The target is a cupin domain-containing protein from Microbacteriaceae, possibly just one domain of it.

Target sequence: MQHIGMTANALRPGEEAGYWHTHTRIEELYVVLEGRGQMGLDDDVIDVGPGSVVRVGQNVWRTWRAMPDGDGELRWLCIRAGGEALPPLPDDSSRDPERPMPW

Starting minibinder sequence: MKELEVFIIREDGETKFKVIVDGEERILTKLRDLFYAFNKAKSKGYKIFLFVEDENGKLTRIRIN

This is the structural model for those sequences.
Amino acid sequence: MQHIGMTANALRPGEEAGYWHTHTRIEELYVVLEGRGQMGLDDDVIDVGPGSVVRVGQNVWRTWRAMPDGDGELRWLCIRAGGEALPPLPDDSSRDPERPMPW
Amino acid sequence: MKELEVFIIREDGETKFKVIVDGEERILTKLRDLFYAFNKAKSKGYKIFLFVEDENGKLTRIRIN
């Protein structure tokens, strides 16, 4: 039986994920509720704000930050689903601490 | 055919979820309760839609499942 996973997240202005990471099995939907930020998605950088919806597929490297000049926190929901079954999260995730941030 | 619809409401720094299912409306204030509602609807074969409002008031309708 598959489950829909969800987290609520917040970053203060200027805060960052701190690393790039990817998932091999799950897909994620980032729904921005408040604030302004950026996401790096492989070689692309996009701006996000309230109402932004970003689908991040399997094997896409992702990172993010709250804009340093923002008025308040960047807040978003992360909704997770695998195609068939959700794996244990540590087994599905890889990080790349050596990859530079794109900003 | 049967649907669960969720509207995200931002008020006074709080996020609330208006859930419409089977002709009834409920306001949820905890993410845990939304998680339960989503998974219960999925187990019953419902289509799940999330409605997200941008800064101009435009709604985007998103199929979750």
């Amino acid at each position: 039986m598959q489950h829909i996973g969800m987290t609520a997240n917040a970053l203060r202005p200027g805060e960052e994920a701190g690393y790039w990471h990817t998932h091999t099995r799950i897909e994620e939907l980032y729904v921005v509720l408040e604030g302004r930020g950026q996401m790096g998605l492989d070689d692309d950088v996009i701006d996000v704000g309230p109402g932004s919806v970003v689908r991040v597929g399997q094997n896409v490297w992702r990172t993010w930050r709250a804009m340093p000049d923002g008025d308040g926190e960047l807040r978003w929901l992360c909704i997770r689903a695998g195609g068939e079954a959700l794996p244990p999260l540590p087994d599905d995730s890889s990080r790349d601490p050596e990859r530079p941030m794109p900003w | 055919m049967k649907e669960l619809e969720v509207f995200i409401i931002r008020e006074d720094g709080e996020t609330k979820f208006k859930v419409i299912v089977d002709g009834e409306e409920r306001i949820l204030t905890k993410l845990r309760d939304l998680f339960y509602a989503f998974n219960k609807a999925k187990s019953k074969g419902y289509k799940i839609f999330l409605f997200v409002e941008d800064e101009n008031g435009k709604l985007t309708r998103i199929r979750i499942n």

Every structure and outcome described here is a computational prediction, and none comes from an assay.

Round 1 mutates the binder's Asp54 to Ser, which is predicted to make it stick to the target less tightly. Asp54, on the binder's fourth strand, only grazes the target's Pro50 and Gly51. Serine is shorter and uncharged, and the variant cannot be placed on the target with confidence. The aspartate may matter more than its light contacts suggest. The starting design remains the parent, the design on which each new mutation is made.

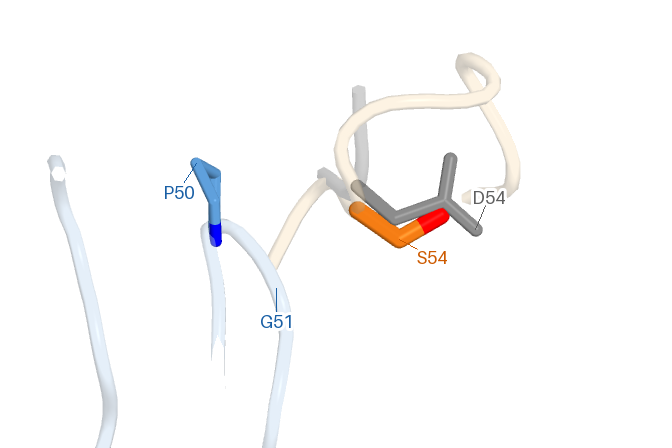
Asp54 to Ser, laid onto the parent's pose near the target's Pro50 and Gly51, with the old side chain gray, the new one orange and target residues blue. Here and below, any dashes link polar atoms that lie close in one sampled model; the text goes by what most predictions agree on, which may be fewer bonds.

Round 2 swaps Leu50 to Val into the parent, sharply impairing predicted binding. Leu50, also on the fourth strand, just reaches the target's hydrophobic Val31 and Ile79. Valine is a carbon shorter and may fall short of them, though the variant has no reliable pose in which to check this. Leu50 stays.

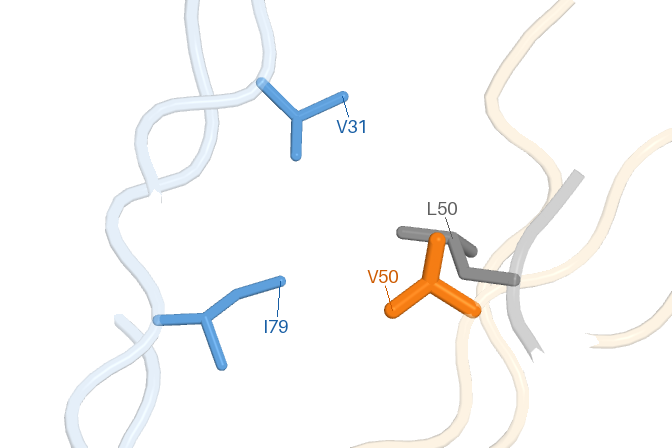
Leu50 to Val, with the target's Val31 and Ile79.

In round 3's Asp54 to His variant, predicted recognition of the target is far poorer than in the parent. A bulky ring replaces the small carboxylate beside the target's Pro50 and Gly51, and again no trustworthy pose emerges. Since both a smaller and a larger residue lose, the shared cause may be the missing negative charge. Asp54 is retained.

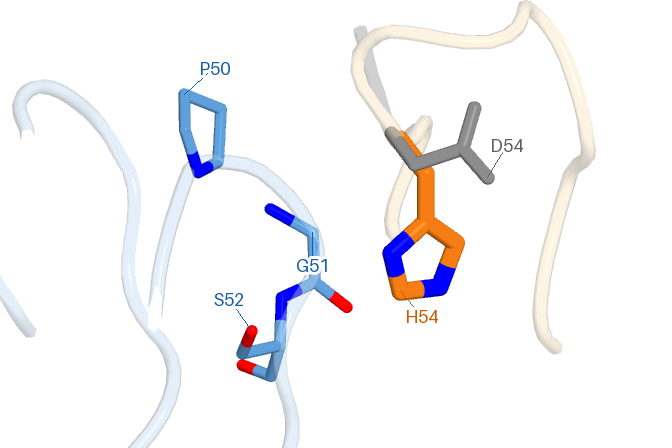
Asp54 to His, laid onto the parent's pose by the target's Pro50, Gly51 and Ser52.

Round 4 changes Phe35 to Asn, and the binder is expected to stick more tightly. On the binder's helix, Phe35 merely brushes the target's Ile4, Gly5 and Met6. Asparagine packs against Met6 and hydrogen-bonds to the target's Gln2 and the backbone of Ile4, while the binder's Asn39 gains contact with Gln2. A small amide seems to suit this stretch, with its available polar groups, better than a loosely seated ring. This variant becomes the parent.

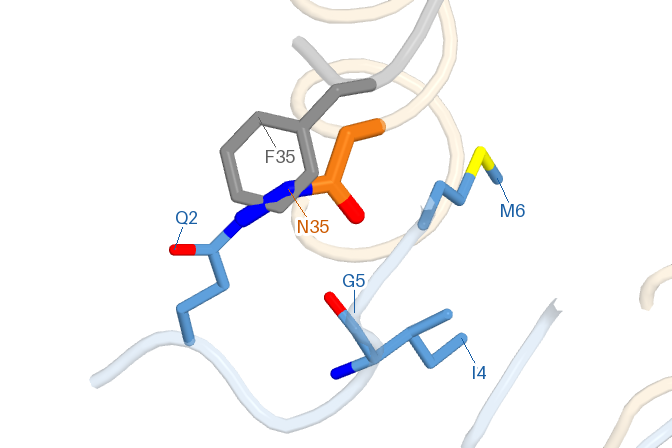
Phe35 to Asn, with the target's Gln2, Ile4, Gly5 and Met6.

Introduced in round 5, Phe38 to Ile severely weakens modelled binding. Phe38 sits about a helical turn from position 35, but this ring rests firmly on the target's Ile4 and Met6. With isoleucine, the binding pose becomes uncertain. Being hydrophobic is apparently not enough here, and the ring's broad face is probably needed to cover those side chains. The mutation is dropped.

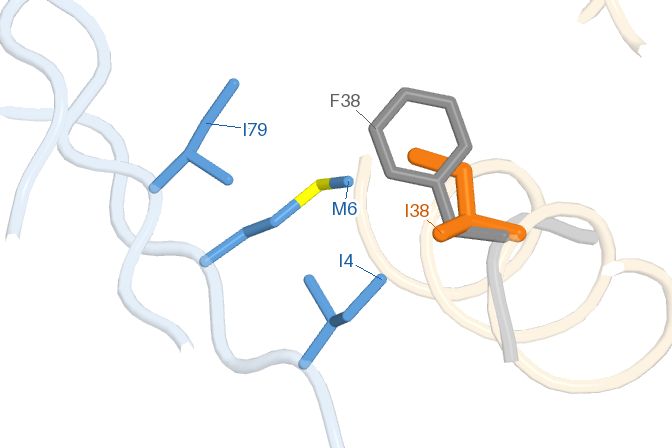
Phe38 to Ile, laid onto the parent's pose among the target's Ile4, Met6 and Ile79.

Round 6's Ile64 to Leu variant is predicted to recognize the target less well than the parent. Ile64, in the binder's terminal loop, lies lightly against the target's Ile4, Leu29 and Ile79, whereas leucine skims Leu29 and Ala81. Elsewhere, the binder's Asn35 and Asn39 lose hydrogen bonds to the target's backbone at Ile4 and His3 respectively, and its Arg10 comes off the target's Leu33. The two isomers differ in where they branch, so shape is the likely issue. Ile64 stays.

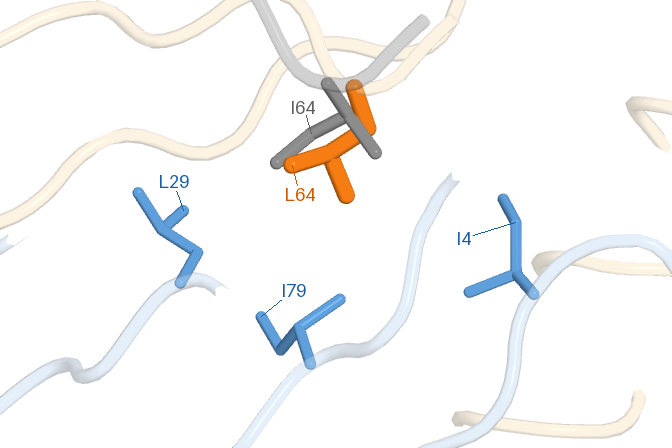
Ile64 to Leu, with the target's Ile4, Leu29 and Ile79.

Round 7 takes Lys42 to Ala, which makes the binder stick much more tightly in the prediction. Lys42, on the helix, lies against the target's His3 and Ile4. Alanine keeps only the His3 contact, and the binder's Asn35 loses its hydrogen bonds to the target's Gln2 and Ile4, so the contacts alone do not explain the gain. Perhaps the long, charged lysine crowds this spot, or alanine steadies the helix. Ala42 joins Asn35 in the new parent.

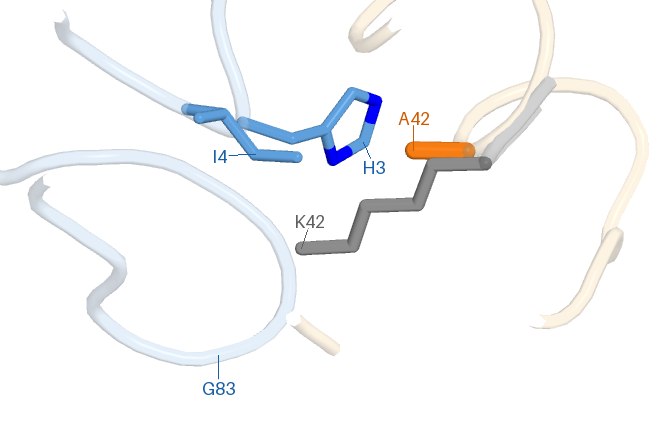
Lys42 to Ala, with the target's His3, Ile4 and Gly83.

Swapped into that parent in round 8, Phe17 to Trp greatly impairs predicted binding. Phe17, on the binder's second strand, packs against the target's Leu77. The tryptophan variant has no dependable pose, which suggests that the space holds a single ring but not a fused pair. Phe17 is kept.

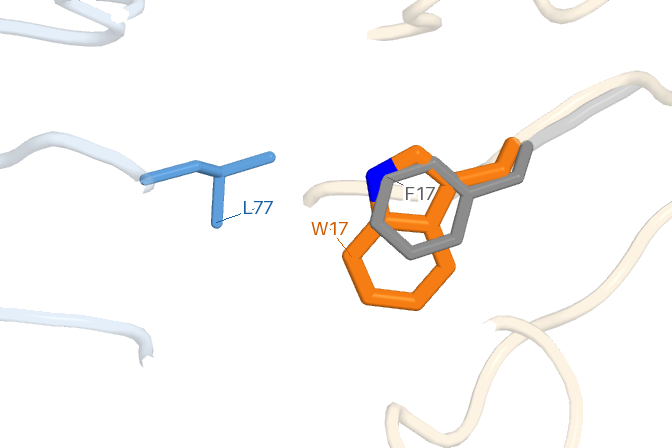
Phe17 to Trp, laid onto the parent's pose beside the target's Leu77.

In round 9's Lys40 to Arg variant, computed recognition is about equal to the parent's. Neither side chain makes lasting contact with the target from this helix position, and both are positively charged. The binder's Ile64 settles onto the target's Ile4, with no evident benefit. The parent is unchanged.

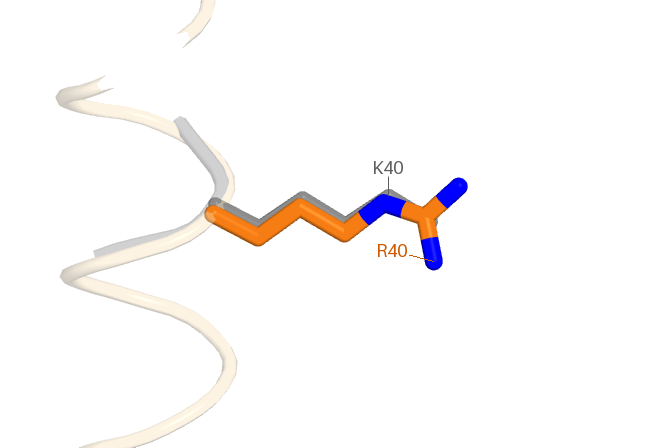
Lys40 to Arg, with no target residue near enough to be drawn.

Round 10 mutates Glu55 to Phe, and the binder is predicted to stick less tightly. From a binder loop, Glu55 forms a salt bridge with the target's Arg36 and leans on its Pro50. Phenylalanine cannot pair with the charge and hardly reaches the proline. Losing the salt bridge is the likely cost, and a new contact between the binder's Ile64 and the target's Ile4 does not offset it. Glu55 stays.

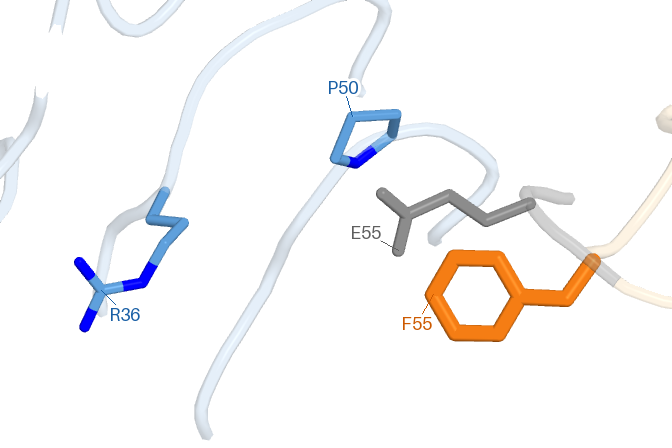
Glu55 to Phe, with the target's Arg36 and Pro50.

Round 11 puts Ile62 to Ala into the parent, boosting predicted binding. On the binder's fifth strand, Ile62 packs against the target's Leu29 and Val53, while alanine keeps only Leu29. Around it, the binder's Thr60 replaces its Val52 against the target's Val53, and its Leu50 settles onto the target's Val31. The binder's Arg10 gains a hydrogen bond to the backbone of the target's Leu33, as the binder's Ile8 leaves that residue. Removing bulk may let the binder's strands seat better. The mutation is carried forward.

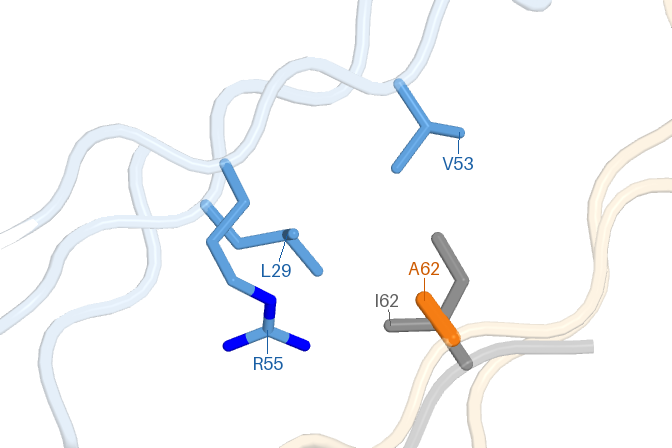
Ile62 to Ala, with the target's Leu29, Val53 and Arg55.

With Leu50 to Phe in round 12, modelled recognition is far poorer than in the new parent. The leucine rests on the target's Val31, but the ring lies on its Leu77 and Ile79 instead, and the binder's Val52 regains the target's Val53. New hydrophobic contacts need not mean a better fit. Together with the valine result, this suggests that the site is sized for leucine, which is retained.

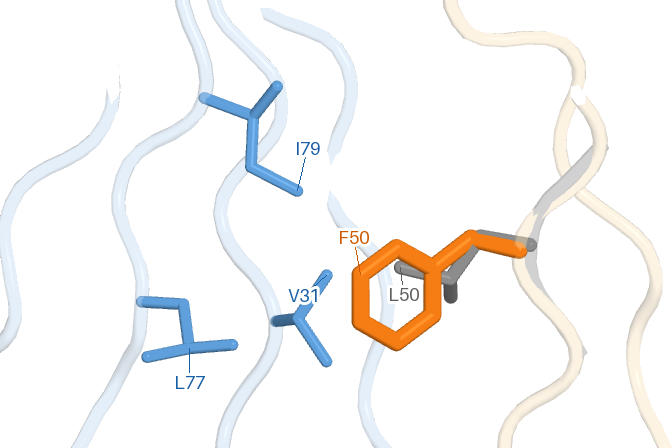
Leu50 to Phe, with the target's Val31, Leu77 and Ile79.

Round 13's mutation, Ser43 to His, should leave the binder sticking about as before. Both residues only skim the target's His3 from the helix. The position seems peripheral enough to accept a ring without profiting from it, and the parent keeps its serine.

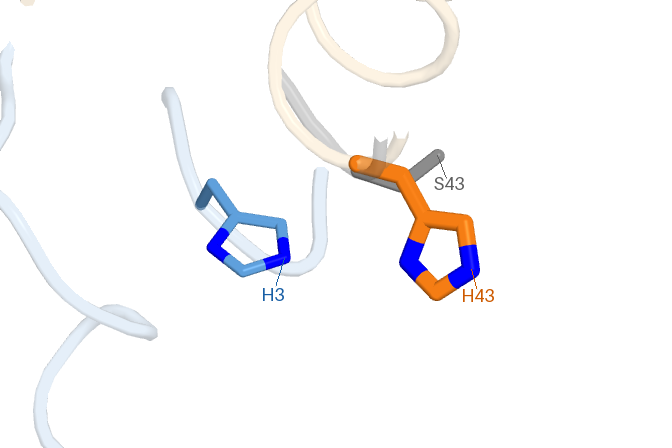
Ser43 to His, with the target's His3.

Made in round 14, the Ile64 to Met change badly impairs predicted binding. In this parent, Ile64 packs on both Ile4 and Ile79 of the target, and methionine holds only Ile79. The binder's Ala62 also loses the target's Leu29, and its Arg10 loses the backbone hydrogen bond to the target's Leu33, although the binder's Ile8 returns there. Like leucine, methionine lacks a branch close to the backbone, which may be what lets isoleucine span this patch. Ile64 stays.

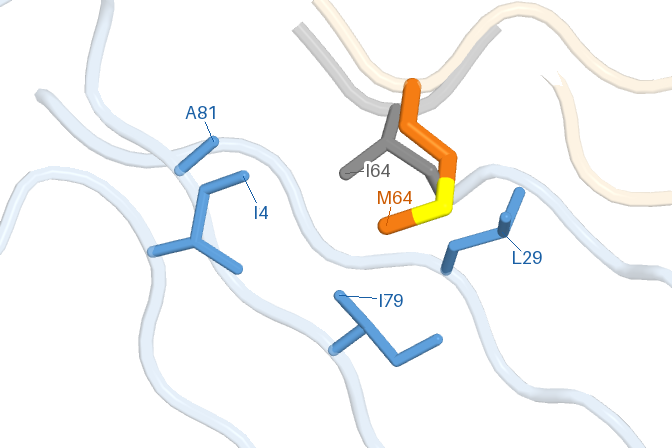
Ile64 to Met, with the target's Ile4, Leu29, Ile79 and Ala81.

Round 15's Ile48 to Leu variant is expected to recognize the target about as well as the parent. On the binder's fourth strand, leucine turns a glancing contact with the target's Ile4 into proper packing, but the binder's Arg10 loses its hydrogen bond to the backbone of the target's Leu33. The two effects may cancel, and the mutation is not adopted.

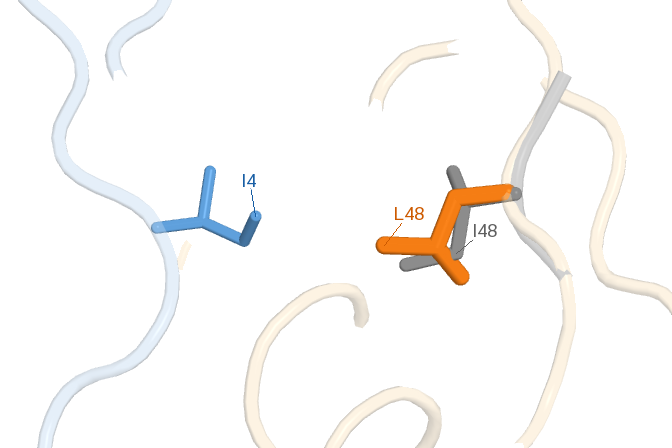
Ile48 to Leu, with the target's Ile4.

Round 16 lengthens Asn39 to Gln, which is predicted to make the binder stick far less tightly. From the helix, Asn39 hydrogen-bonds to the target's backbone at His3 and Ile4 and packs on Ile4. Glutamine preserves all of this and adds contact with the target's Gln2, so the contacts do not account for the drop. Possibly the longer chain makes the same bonds only under strain. Asn39 remains.

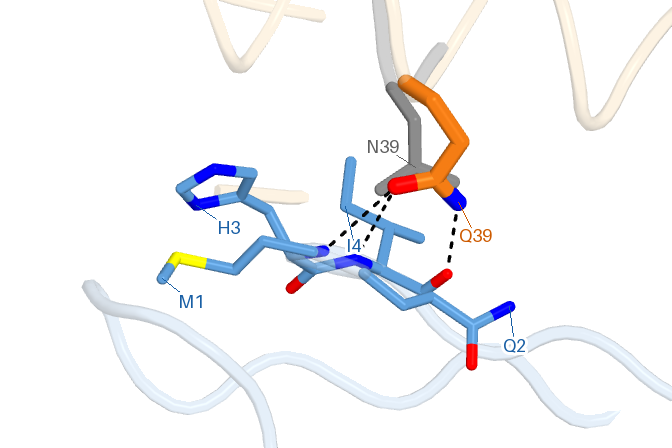
Asn39 to Gln, with the target's Met1, Gln2, His3 and Ile4.

Swapped in during round 17, Glu53 to Val does little to alter computed binding. On the binder's fourth strand, either residue makes only marginal contact with the target's Gly51. The binder's Thr15 gains the target's Leu33, while its Val52 loses the target's Val31. The charge at this position appears dispensable, and the parent stands.

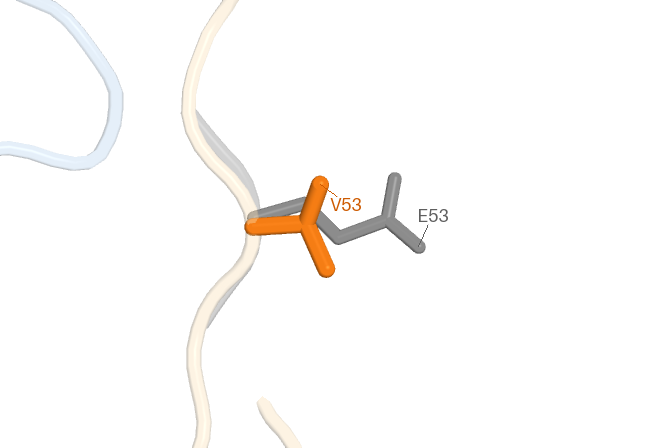
Glu53 to Val, with no target residue within drawing range.

In round 18's Arg63 to Ala variant, predicted recognition is much poorer than in the parent. Arg63, on the binder's fifth strand, hydrogen-bonds through its backbone to the target's Arg55, and alanine does the same. The binder's Arg10 stops packing on the target's Leu33, while its Ile8 and Val52 gain the target's Leu33 and Val53 respectively. These shifts do not readily explain so large a loss, though arginine might help support the strand itself. The mutation is set aside.

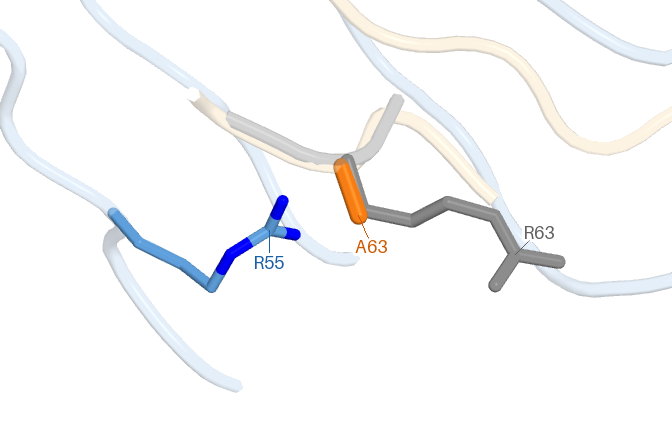
Arg63 to Ala, with the target's Arg55.

The best design overall is the parent made in round 11, carrying Phe35 to Asn, Lys42 to Ala and Ile62 to Ala. It is predicted to bind far better than the starting design, and its interface is modelled with confidence.

Final sequence: MKELEVFIIREDGETKFKVIVDGEERILTKLRDLNYAFNKAASKGYKIFLFVEDENGKLTRARIN

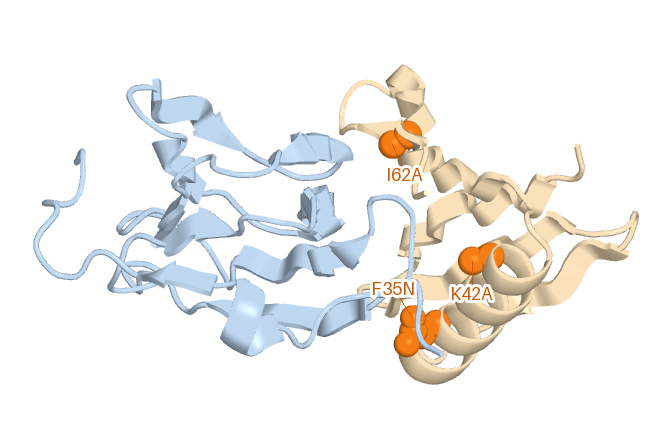
The whole final complex, with the target pale blue, the binder pale orange and side chains that differ from the start as orange spheres.

Against this target, the predictions favor a binder helix that lies along the target's His3 to Ala8. It needs an aromatic Phe38 over the target's Ile4 and Met6, and a short amide, Asn39, bonded to the backbone of His3 and Ile4. The binder's Leu31 and Leu34 add packing on Met6, and its positions 35 and 42 do better with asparagine and alanine than with the bulkier originals.

On the target's hydrophobic strands, the predictions favor closely fitted binder side chains: Phe17 on Leu77, Leu50 and Val52 on Val31, Thr60 on Val53, a small Ala62 on Leu29, and a branched Ile64 across Ile4 and Ile79. Charge pairs complete the interface, with the binder's Arg10 meeting the target's Glu34 and its Glu55 meeting the target's Arg36. The binder's Asp54 and Arg63 are also worth keeping, although their contacts do not show why.

The changes to avoid are resizing the binder's residues at 17, 38, 39 and 50, reshaping Ile64, and removing the charge at 54, 55 or 63. Binder positions 40, 43, 48 and 53 tolerate the mutations tried but offer no predicted gain.